# Substitutions in an antibody Fv against ribonuclease P protein component 2

The target is ribonuclease P protein component 2 from Candidatus Nanohaloarchaea.

Target sequence: MKRKIPAERKSQRYIKFKIHSNTDHSLSDIVEEFWSAVHSYMGSKDASQAEPWLIANKFSRQNQEGVIRVNRDFEDDLRTSLILIDKVQGEDAFLSTQDVSGTLRKLD

Starting Fv, numbered sequentially along each chain: VH: EVQLQESGPGLVKPGGSLSLSCAASGFTVDDNDMSWVRQTPERGLEWVAYITRGKNKQYAPSTVKGRFTVSRDNAKNTLYLQMNSLTSEDTAVYYCAATESDDTAAAHYWGQGTLVTVSS VL: DIQMTQSPASLSASVGDRVTITCRASENVFEYLAWYQQKPGKSPKLLVYNGNKLAEGVPSRFSGSGSGTDFSLTISSLQPEDFATYYCQHYFSFPYTFGSGTKLEIK

Backbone model:
């Protein structure tokens, strides 16, 4: 029997991203840049409604990959926020979307 | 209804070994991140082992590394903790724990706990 | 390793009181922090995750706040069933560590 799925997961999108940079970035580096980009593009009101969340235990420093959760209606706003990132910790960087799914399980 | 049930209590002499098991129902052990957490009155809660859905493993504290091994058997839907070279500092209640959501490593489900005593 | 410092270690309070328990991380953990409740002889129960998100079935009198290094758990109106020990835990980076606990006792 599968575990109970919270109702909030049914309205969510999961975005798998990869960091492209000359430097292998830490989780702390990308979490800082993620929040900066989200607030810069969406503003506080839309960010609060979007409920964006970088999932720490899905970050791979080795692969430079991670997963962000966002409310379904804000998927495009979140993807735009990520596209606008051009530096991480002052180093040139760019994020690409590897996959998008309605459940985290489908990204694995 | 998710349930986790650890093996019964254990008494081991210093230097000995013990294997703990945790039977899961209501989910499959390869769908969730799972962990072992131990507790003593003196040190409180202490995370000792973590295994991801993708089979990556992490251990803490450093004195556990090399002595403890976490694993799971998907066919039996069971999580294991192999504990070797035990000392009295390993005496604790051991909990099996699991996440509900992959967006956090916080433990939503906990077993009842099992006492491991390492004593002469 | 990131150390979690809880205060106070123990606290006496009356039913109906507003109670705040604090937790400080030695390094920035952003919002990757949980609060657990544990009653004697029982396993821990998740109350709050991701800094301020209430776990399913947890009463709304519980709330989490803070980010970075300073976090609080507040109980707005203490009930008899809330007398327990409370633990914070970060899960930003391995190893995940717990605070030493705050024991909340009836006055």
């Amino acid at each position: 029997m599968k575990r109970k799925i919270p109702a909030e997961r049914k309205s969510q999108r999961y975005i798998k991203f990869k960091i492209h940079s000359n430097t292998d970035h830490s989780l702390s580096d990308i979490v800082e840049e993620f929040w900066s980009a989200v607030h810069s593009y969406m503003g506080s009101k839309d960010a609060s409604q979007a409920e964006p969340w970088l999932i720490a235990n899905k970050f791979s420093r080795q692969n430079q990959e991670g997963v962000i959760r966002v409310n379904r209606d804000f998927e495009d706003d979140l993807r735009t926020s990520l596209i606008l990132i051009d530096k991480v910790q002052g180093e040139d960087a760019f994020l690409s979307t590897q996959d998008v799914s309605g459940t985290l399980r489908k990204l694995d | 209804e998710v349930q986790l049930q650890e093996s019964g209590p254990g008494l081991v002499k210093p230097g000995g070994s013990l294997s703990l098991s945790c039977a899961a129902s209501g989910f499959t052990v390869d769908d969730n991140d799972m962990s072992w957490v131990r507790q003593t009155p003196e040190r409180g809660l202490e995370w000792v082992a973590y295994i991801t859905r993708g089979k990556n493993k992490q251990y803490a504290p450093s004195t556990v590394k090399g002595r403890f091994t976490v694993s799971r058997d998907n066919a039996k839907n069971t999580l294991y903790l192999q504990m070797n070279s035990l000392t009295s500092e390993d005496t604790a209640v051991y909990y099996c724990a699991a996440t509900e959501s992959d967006d956090t490593a916080a433990a939503h489900y906990w077993g009842q706990g099992t006492l491991v005593t390492v004593s002469s | 390793d990131i150390q979690m410092t809880q205060s106070p270690a123990s606290l006496s309070a009356s039913v109906g009181d507003r109670v705040t328990i604090t937790c400080r991380a030695s390094e920035n953990v952003f919002e990757y922090l949980a609060w657990y409740q544990q009653k004697p002889g029982k396993s821990p129960k998740l109350l709050v995750y991701n800094g301020n998100k209430l776990a399913e079935g947890v009463p709304s009198r519980f709330s989490g706040s803070g980010s970075g290094t300073d976090f609080s758990l507040t109980i707005s109106s203490l009930q008899p069933e809330d007398f327990a020990t409370y633990y914070c835990q970060h899960y930003f980076s391995f190893p995940y560590t717990f605070g030493s606990g705050t024991k909340l006792e009836i006055k």

The structures and effects described here come from a structural model: they are plausible predictions, unconfirmed by measurement.

## Trial 1

Q: What happens when heavy-chain Asn32Val in CDR-H1 is paired with light-chain Phe30Asp in CDR-L1?

A: Predicted affinity falls sharply, and the model cannot place the antibody reliably. Heavy-chain Asn32 has no stable target contact, whereas light-chain Phe30 rests against the target's helical Ser28, Val31 and Glu32. Replacing that ring with a small acid near Glu32 probably sacrifices packing and adds repulsion, though the pairing leaves the cause uncertain. The starting design remains the incumbent, the best so far.

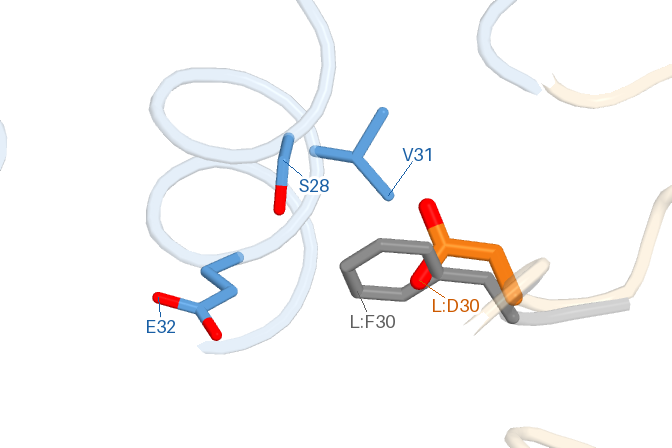
Light-chain Phe30Asp, laid onto the earlier pose beside target Ser28, Val31 and Glu32, with the old side chain gray, the new one orange and target residues blue. Each close-up shows one of several predicted models, with close polar atoms joined by dashes; some don't hold up in repeat predictions, and the text doesn't count them.

## Trial 2

Q: How does the design respond to light-chain Tyr32Asp in CDR-L1 with light-chain Glu56Gln in CDR-L2?

A: Predicted affinity falls steeply, leaving no dependable pose. Light-chain Tyr32 lies against target Val31, Trp53, Leu54 and Ala56 and hydrogen-bonds to the Leu54 backbone. A short, charged aspartate seems ill suited to this nonpolar patch, making it a likelier cause than the change at Glu56, which has no regular contact. Neither substitution is kept.

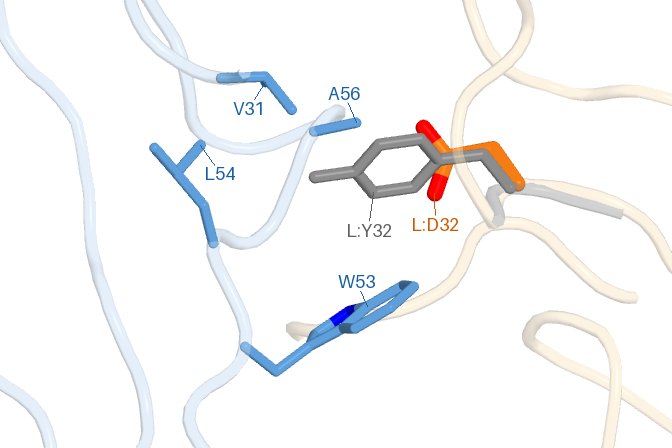
Light-chain Tyr32Asp, laid onto the earlier pose with target Val31, Trp53, Leu54 and Ala56.

## Trial 3

Q: What does heavy-chain Thr99Ala, at the base of CDR-H3, do?

A: Predicted affinity rises, and this variant becomes the incumbent. Neither threonine nor alanine touches the target consistently, so the contacts offer no explanation. The smaller side chain may let the loop settle more comfortably.

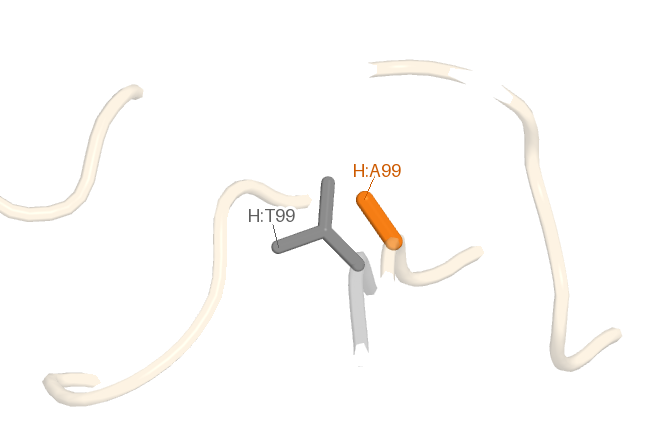
Heavy-chain Thr99Ala, with no target residue near enough to draw.

## Trial 4

Q: What follows from light-chain Tyr32Phe, which removes only a hydroxyl?

A: A large fall in predicted affinity follows, with no reliable pose, so tyrosine stays. Phenylalanine retains a ring that could cover target Val31 and Trp53, but its side chain cannot hydrogen-bond to the Leu54 backbone. Because this substitution stands alone, it suggests that the hydroxyl helps anchor the interface.

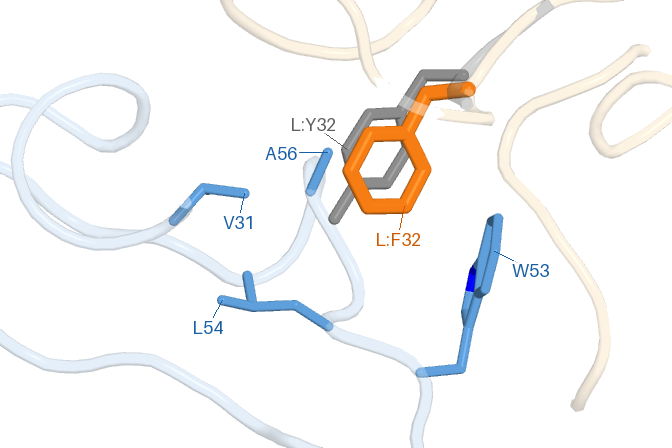
Light-chain Tyr32Phe beside target Val31, Trp53, Leu54 and Ala56.

## Trial 5

Q: What is the effect of lengthening a CDR-H3 acid with heavy-chain Asp103Glu?

A: Predicted affinity falls, and the incumbent stands. Aspartate sits against target Ile55 and forms a salt bridge with Arg69, on a strand. Glutamate preserves both and also reaches target Tyr14, adding packing and a hydrogen bond. These contacts do not account for the decline: a richer set of interactions need not mean a better design.

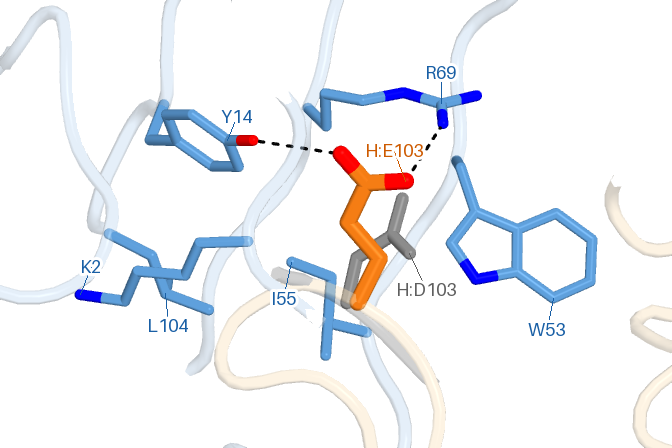
Heavy-chain Asp103Glu among target residues including Tyr14, Ile55 and Arg69.

## Trial 6

Q: What if heavy-chain Asp103Glu comes with heavy-chain Ala105Pro in CDR-H3 and light-chain Ser93Glu and Phe94Pro in CDR-L3?

A: Together they raise predicted affinity, and all four enter the incumbent. The pose shifts. Heavy-chain Glu103 again reaches target Tyr14 and now forms salt bridges with Arg9 as well as Arg69. Heavy-chain Pro105 presses against target Asn57, which alanine only grazed. Light-chain Glu93 gains contact with target Leu27, while position 94 stays clear of the target.

Elsewhere in the heavy chain, Phe27 meets target Met1, and Asp102 gains a backbone hydrogen bond to Asn57 and packing with Lys58; Tyr50 loses its bond to Asn57. The prolines may stiffen their loops usefully, but no single substitution can take the credit. Since Asp103Glu alone is unfavorable, the gain appears to need at least one of its companions.

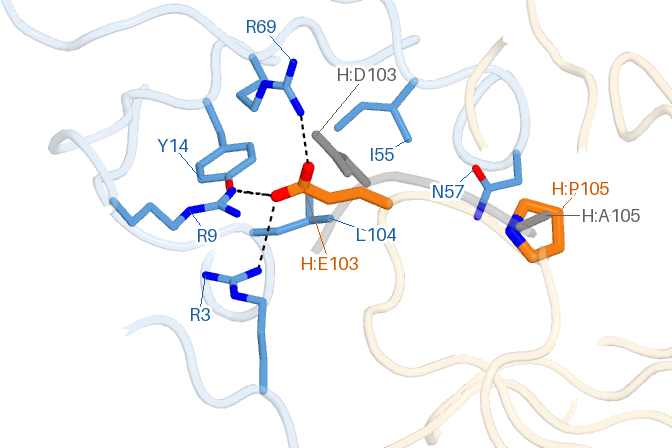
Heavy-chain Asp103Glu and Ala105Pro with target residues including Arg9, Tyr14, Asn57 and Arg69.

## Trial 7

Q: How does heavy-chain Ser101Gln in CDR-H3 fare?

A: Predicted affinity falls, so serine is retained. Serine makes no lasting contact, and glutamine only brushes target Leu104 and Arg105. Heavy-chain Tyr50 and Arg53 gain hydrogen bonds to target Asn57 and the Leu104 backbone, respectively. However, heavy-chain Asp102 loses its backbone bond to Asn57 and its packing with Lys58, and Phe27 leaves Met1. The longer side chain may unsettle its neighbor in the loop.

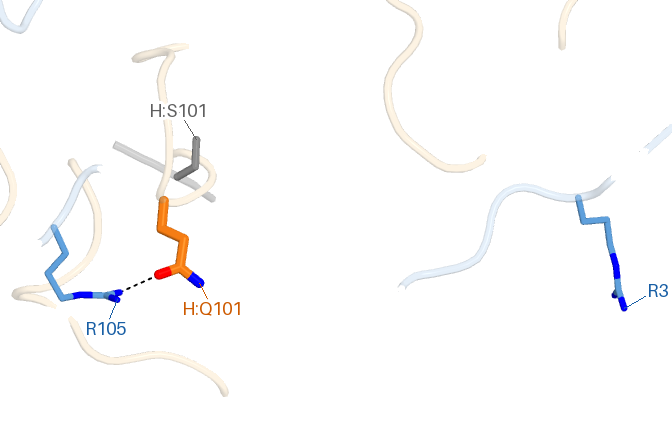
Heavy-chain Ser101Gln near target Arg3 and Arg105.

## Trial 8

Q: What comes of heavy-chain Arg53His in CDR-H2 together with light-chain Tyr96Leu in CDR-L3?

A: The pair lowers predicted affinity and is dropped. Heavy-chain Arg53 lies near the target's positive Lys58 and Arg105, but it also packs against Arg105 and forms a salt bridge with Asp108. Histidine hydrogen-bonds to Lys58 and Asp108 instead. Heavy-chain Asp30 gains a salt bridge to Arg105, while Asp102 parts from Lys58 and Phe27 from Met1. Light-chain position 96 loses its faint touch on target Asn57. Arginine's interactions may outweigh its repulsions, although either substitution could be responsible.

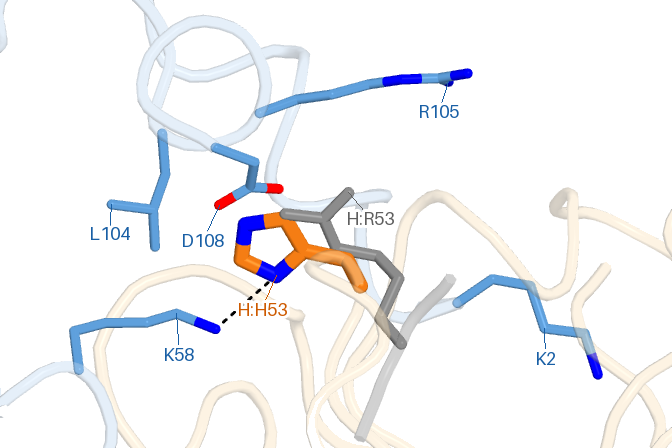
Heavy-chain Arg53His with target residues including Lys58, Arg105 and Asp108.

## Trial 9

Q: What does adding a methyl group through light-chain Gly51Ala in CDR-L2 do?

A: Predicted affinity holds about level, and the incumbent is unchanged. Neither residue engages the target, and the loop apparently tolerates the addition.

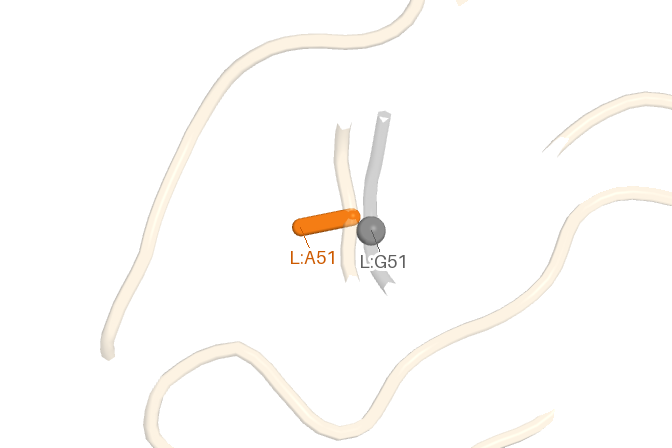
Light-chain Gly51Ala, with no target residue close enough to show.

## Trial 10

Q: Where do heavy-chain Ser101Ala and light-chain Tyr32Leu take the design?

A: Predicted affinity falls a long way, and both are discarded. Heavy-chain position 101 remains out of contact. Light-chain Leu32 still touches target Trp53 but gives up Val31, Ala56 and the hydrogen bond to Leu54.

The pose shifts, bringing light-chain Phe92 to target Val31, heavy-chain Asp33 to Lys58 and heavy-chain Tyr50 to Asn57. Heavy-chain Asp102 separates from Lys58, and Phe27 from Met1. Given the phenylalanine result, losing tyrosine is the likelier cause, and nonpolar character alone seems insufficient here.

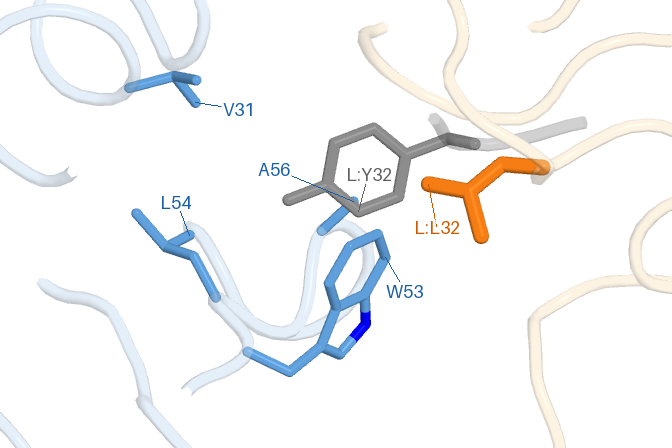
Light-chain Tyr32Leu beside target Val31, Trp53, Leu54 and Ala56.

## Trial 11

Q: What about heavy-chain His108Tyr, near the end of CDR-H3?

A: There is little change in predicted affinity, so histidine stays. Neither ring makes sustained contact with the target, which probably leaves the larger one little to contribute.

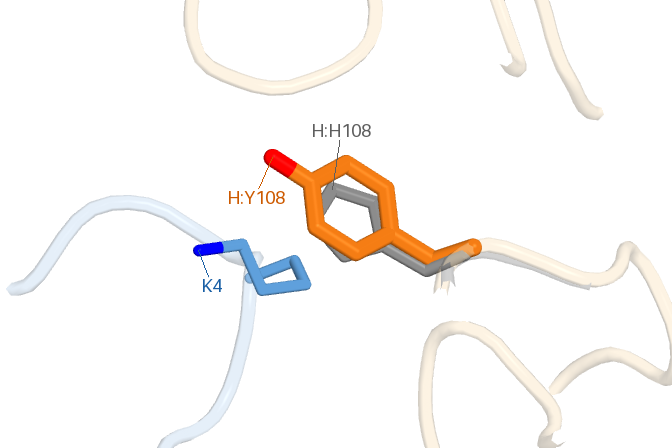
Heavy-chain His108Tyr with target Lys4.

## Trial 12

Q: What results from heavy-chain Pro105Lys combined with light-chain Asn50Leu in CDR-L2?

A: Predicted affinity falls heavily, no convincing pose emerges, and the incumbent holds. Heavy-chain Pro105 fits against target Asn57, and light-chain Asn50 against Trp53. Lysine would loosen the loop and bring positive charge toward an already basic region, while leucine might crowd the tryptophan. Their effects cannot be separated.

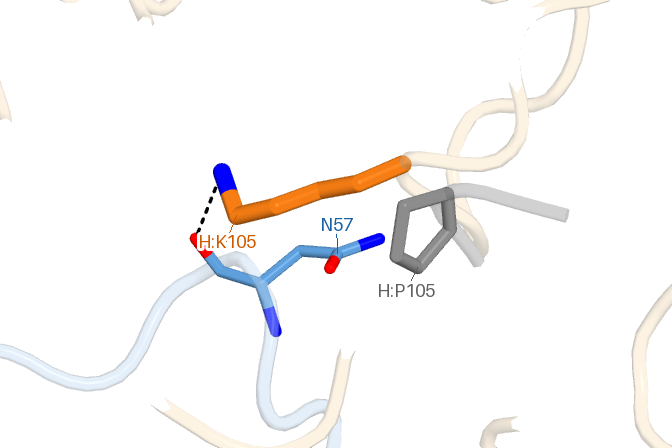
Heavy-chain Pro105Lys beside target Asn57.

## Trial 13

Q: What happens when heavy-chain Glu100Gln removes a charge from CDR-H3?

A: Predicted affinity is essentially unmoved, and the substitution is not adopted. Glutamate only skims target Lys2 and Lys4, and glutamine has no persistent contact. Heavy-chain Asp102 also loses its packing and salt bridge with target Lys58, so that loss alone probably does not explain the earlier declines.

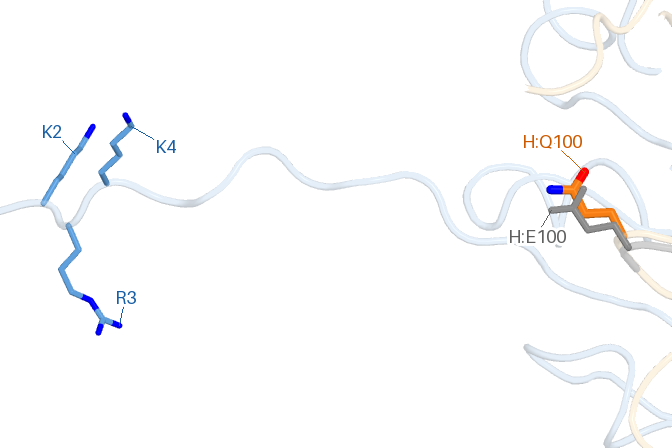
Heavy-chain Glu100Gln near target Lys2, Arg3 and Lys4.

## Trial 14

Q: How do heavy-chain Thr104Gly in CDR-H3 and light-chain Tyr32Glu perform together?

A: Predicted affinity falls drastically, without a trustworthy pose, and neither is carried forward. Heavy-chain Thr104 makes only glancing contact with target Asn57, though glycine could make the loop more flexible. Light-chain Glu32 puts an acid where a ring covered target Val31, Trp53 and Ala56. Like aspartate, it seems a poor match for that patch.

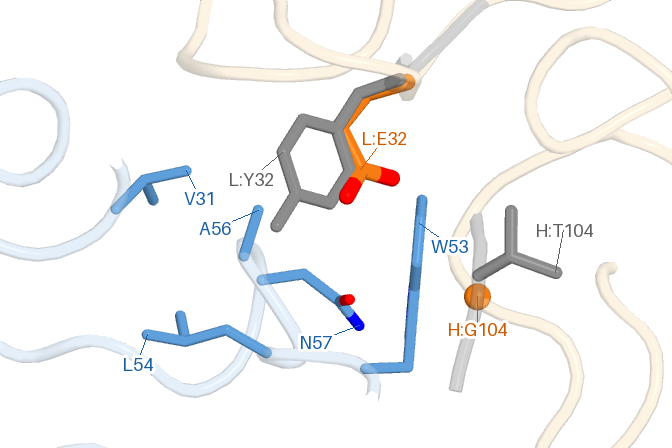
Light-chain Tyr32Glu and heavy-chain Thr104Gly, laid onto the earlier pose with target Val31, Trp53, Leu54, Ala56 and Asn57.

## Trial 15

Q: What is the outcome of heavy-chain Asn32Lys with light-chain Tyr91Leu in CDR-L3?

A: Predicted affinity rises, making this the new incumbent. Heavy-chain position 32 has no steady contact before or after, and light-chain position 91 just grazes target Ala56 either way. Heavy-chain Asp102 gains a salt bridge with target Arg105, while heavy-chain Phe27 and Glu103 lose their packing with Met1 and Ile55, respectively. The benefit may be indirect, through loop positioning, and cannot be assigned to either substitution.

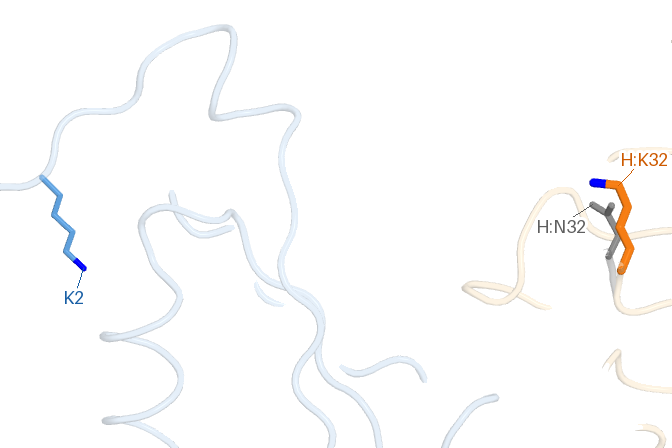
Heavy-chain Asn32Lys with target Lys2.

## The resulting design

The design from Trial 15 is the best overall, with predicted affinity far above the start and a confidently modelled interface. It carries heavy-chain Asn32Lys, Thr99Ala, Asp103Glu and Ala105Pro, and light-chain Tyr91Leu, Ser93Glu and Phe94Pro.

Final sequence: VH: EVQLQESGPGLVKPGGSLSLSCAASGFTVDDKDMSWVRQTPERGLEWVAYITRGKNKQYAPSTVKGRFTVSRDNAKNTLYLQMNSLTSEDTAVYYCAAAESDETPAAHYWGQGTLVTVSS VL: DIQMTQSPASLSASVGDRVTITCRASENVFEYLAWYQQKPGKSPKLLVYNGNKLAEGVPSRFSGSGSGTDFSLTISSLQPEDFATYYCQHLFEPPYTFGSGTKLEIK

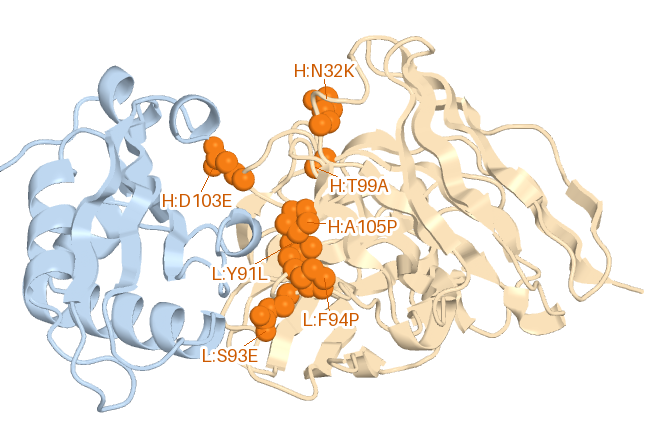
The whole final complex, with the target pale blue, the binder pale orange and side chains that differ from the start as orange spheres.

## What this target wants

The predictions favor aromatic light-chain residues over the target's nonpolar surface. Tyr32 is the clearest requirement, with a ring for target Val31, Trp53 and Ala56 and a hydroxyl that appears to secure the Leu54 backbone. Light-chain Phe30 and Phe92 cover the helix around target Ser28, Glu93 meets Leu27, and Glu31 and Asn50 flank Trp53.

On the heavy chain, they favor acids facing the target's basic residues: Asp31 for Arg105, Asp102 for Lys58 and Arg105, and Glu103 for Arg69 and Tyr14, the last only alongside its companion substitutions. Heavy-chain Arg53 supplies a positive partner for target Asp108, and compact Pro105 fits against Asn57. Small residues are preferred at heavy-chain positions 99 and 101.

The predictions argue against replacing light-chain Tyr32, even with phenylalanine, and against glutamine at heavy-chain 101. More tentatively, since these come only in pairs, they discourage an acid at light-chain 30, leucine at light-chain 50 and lysine at heavy-chain 105.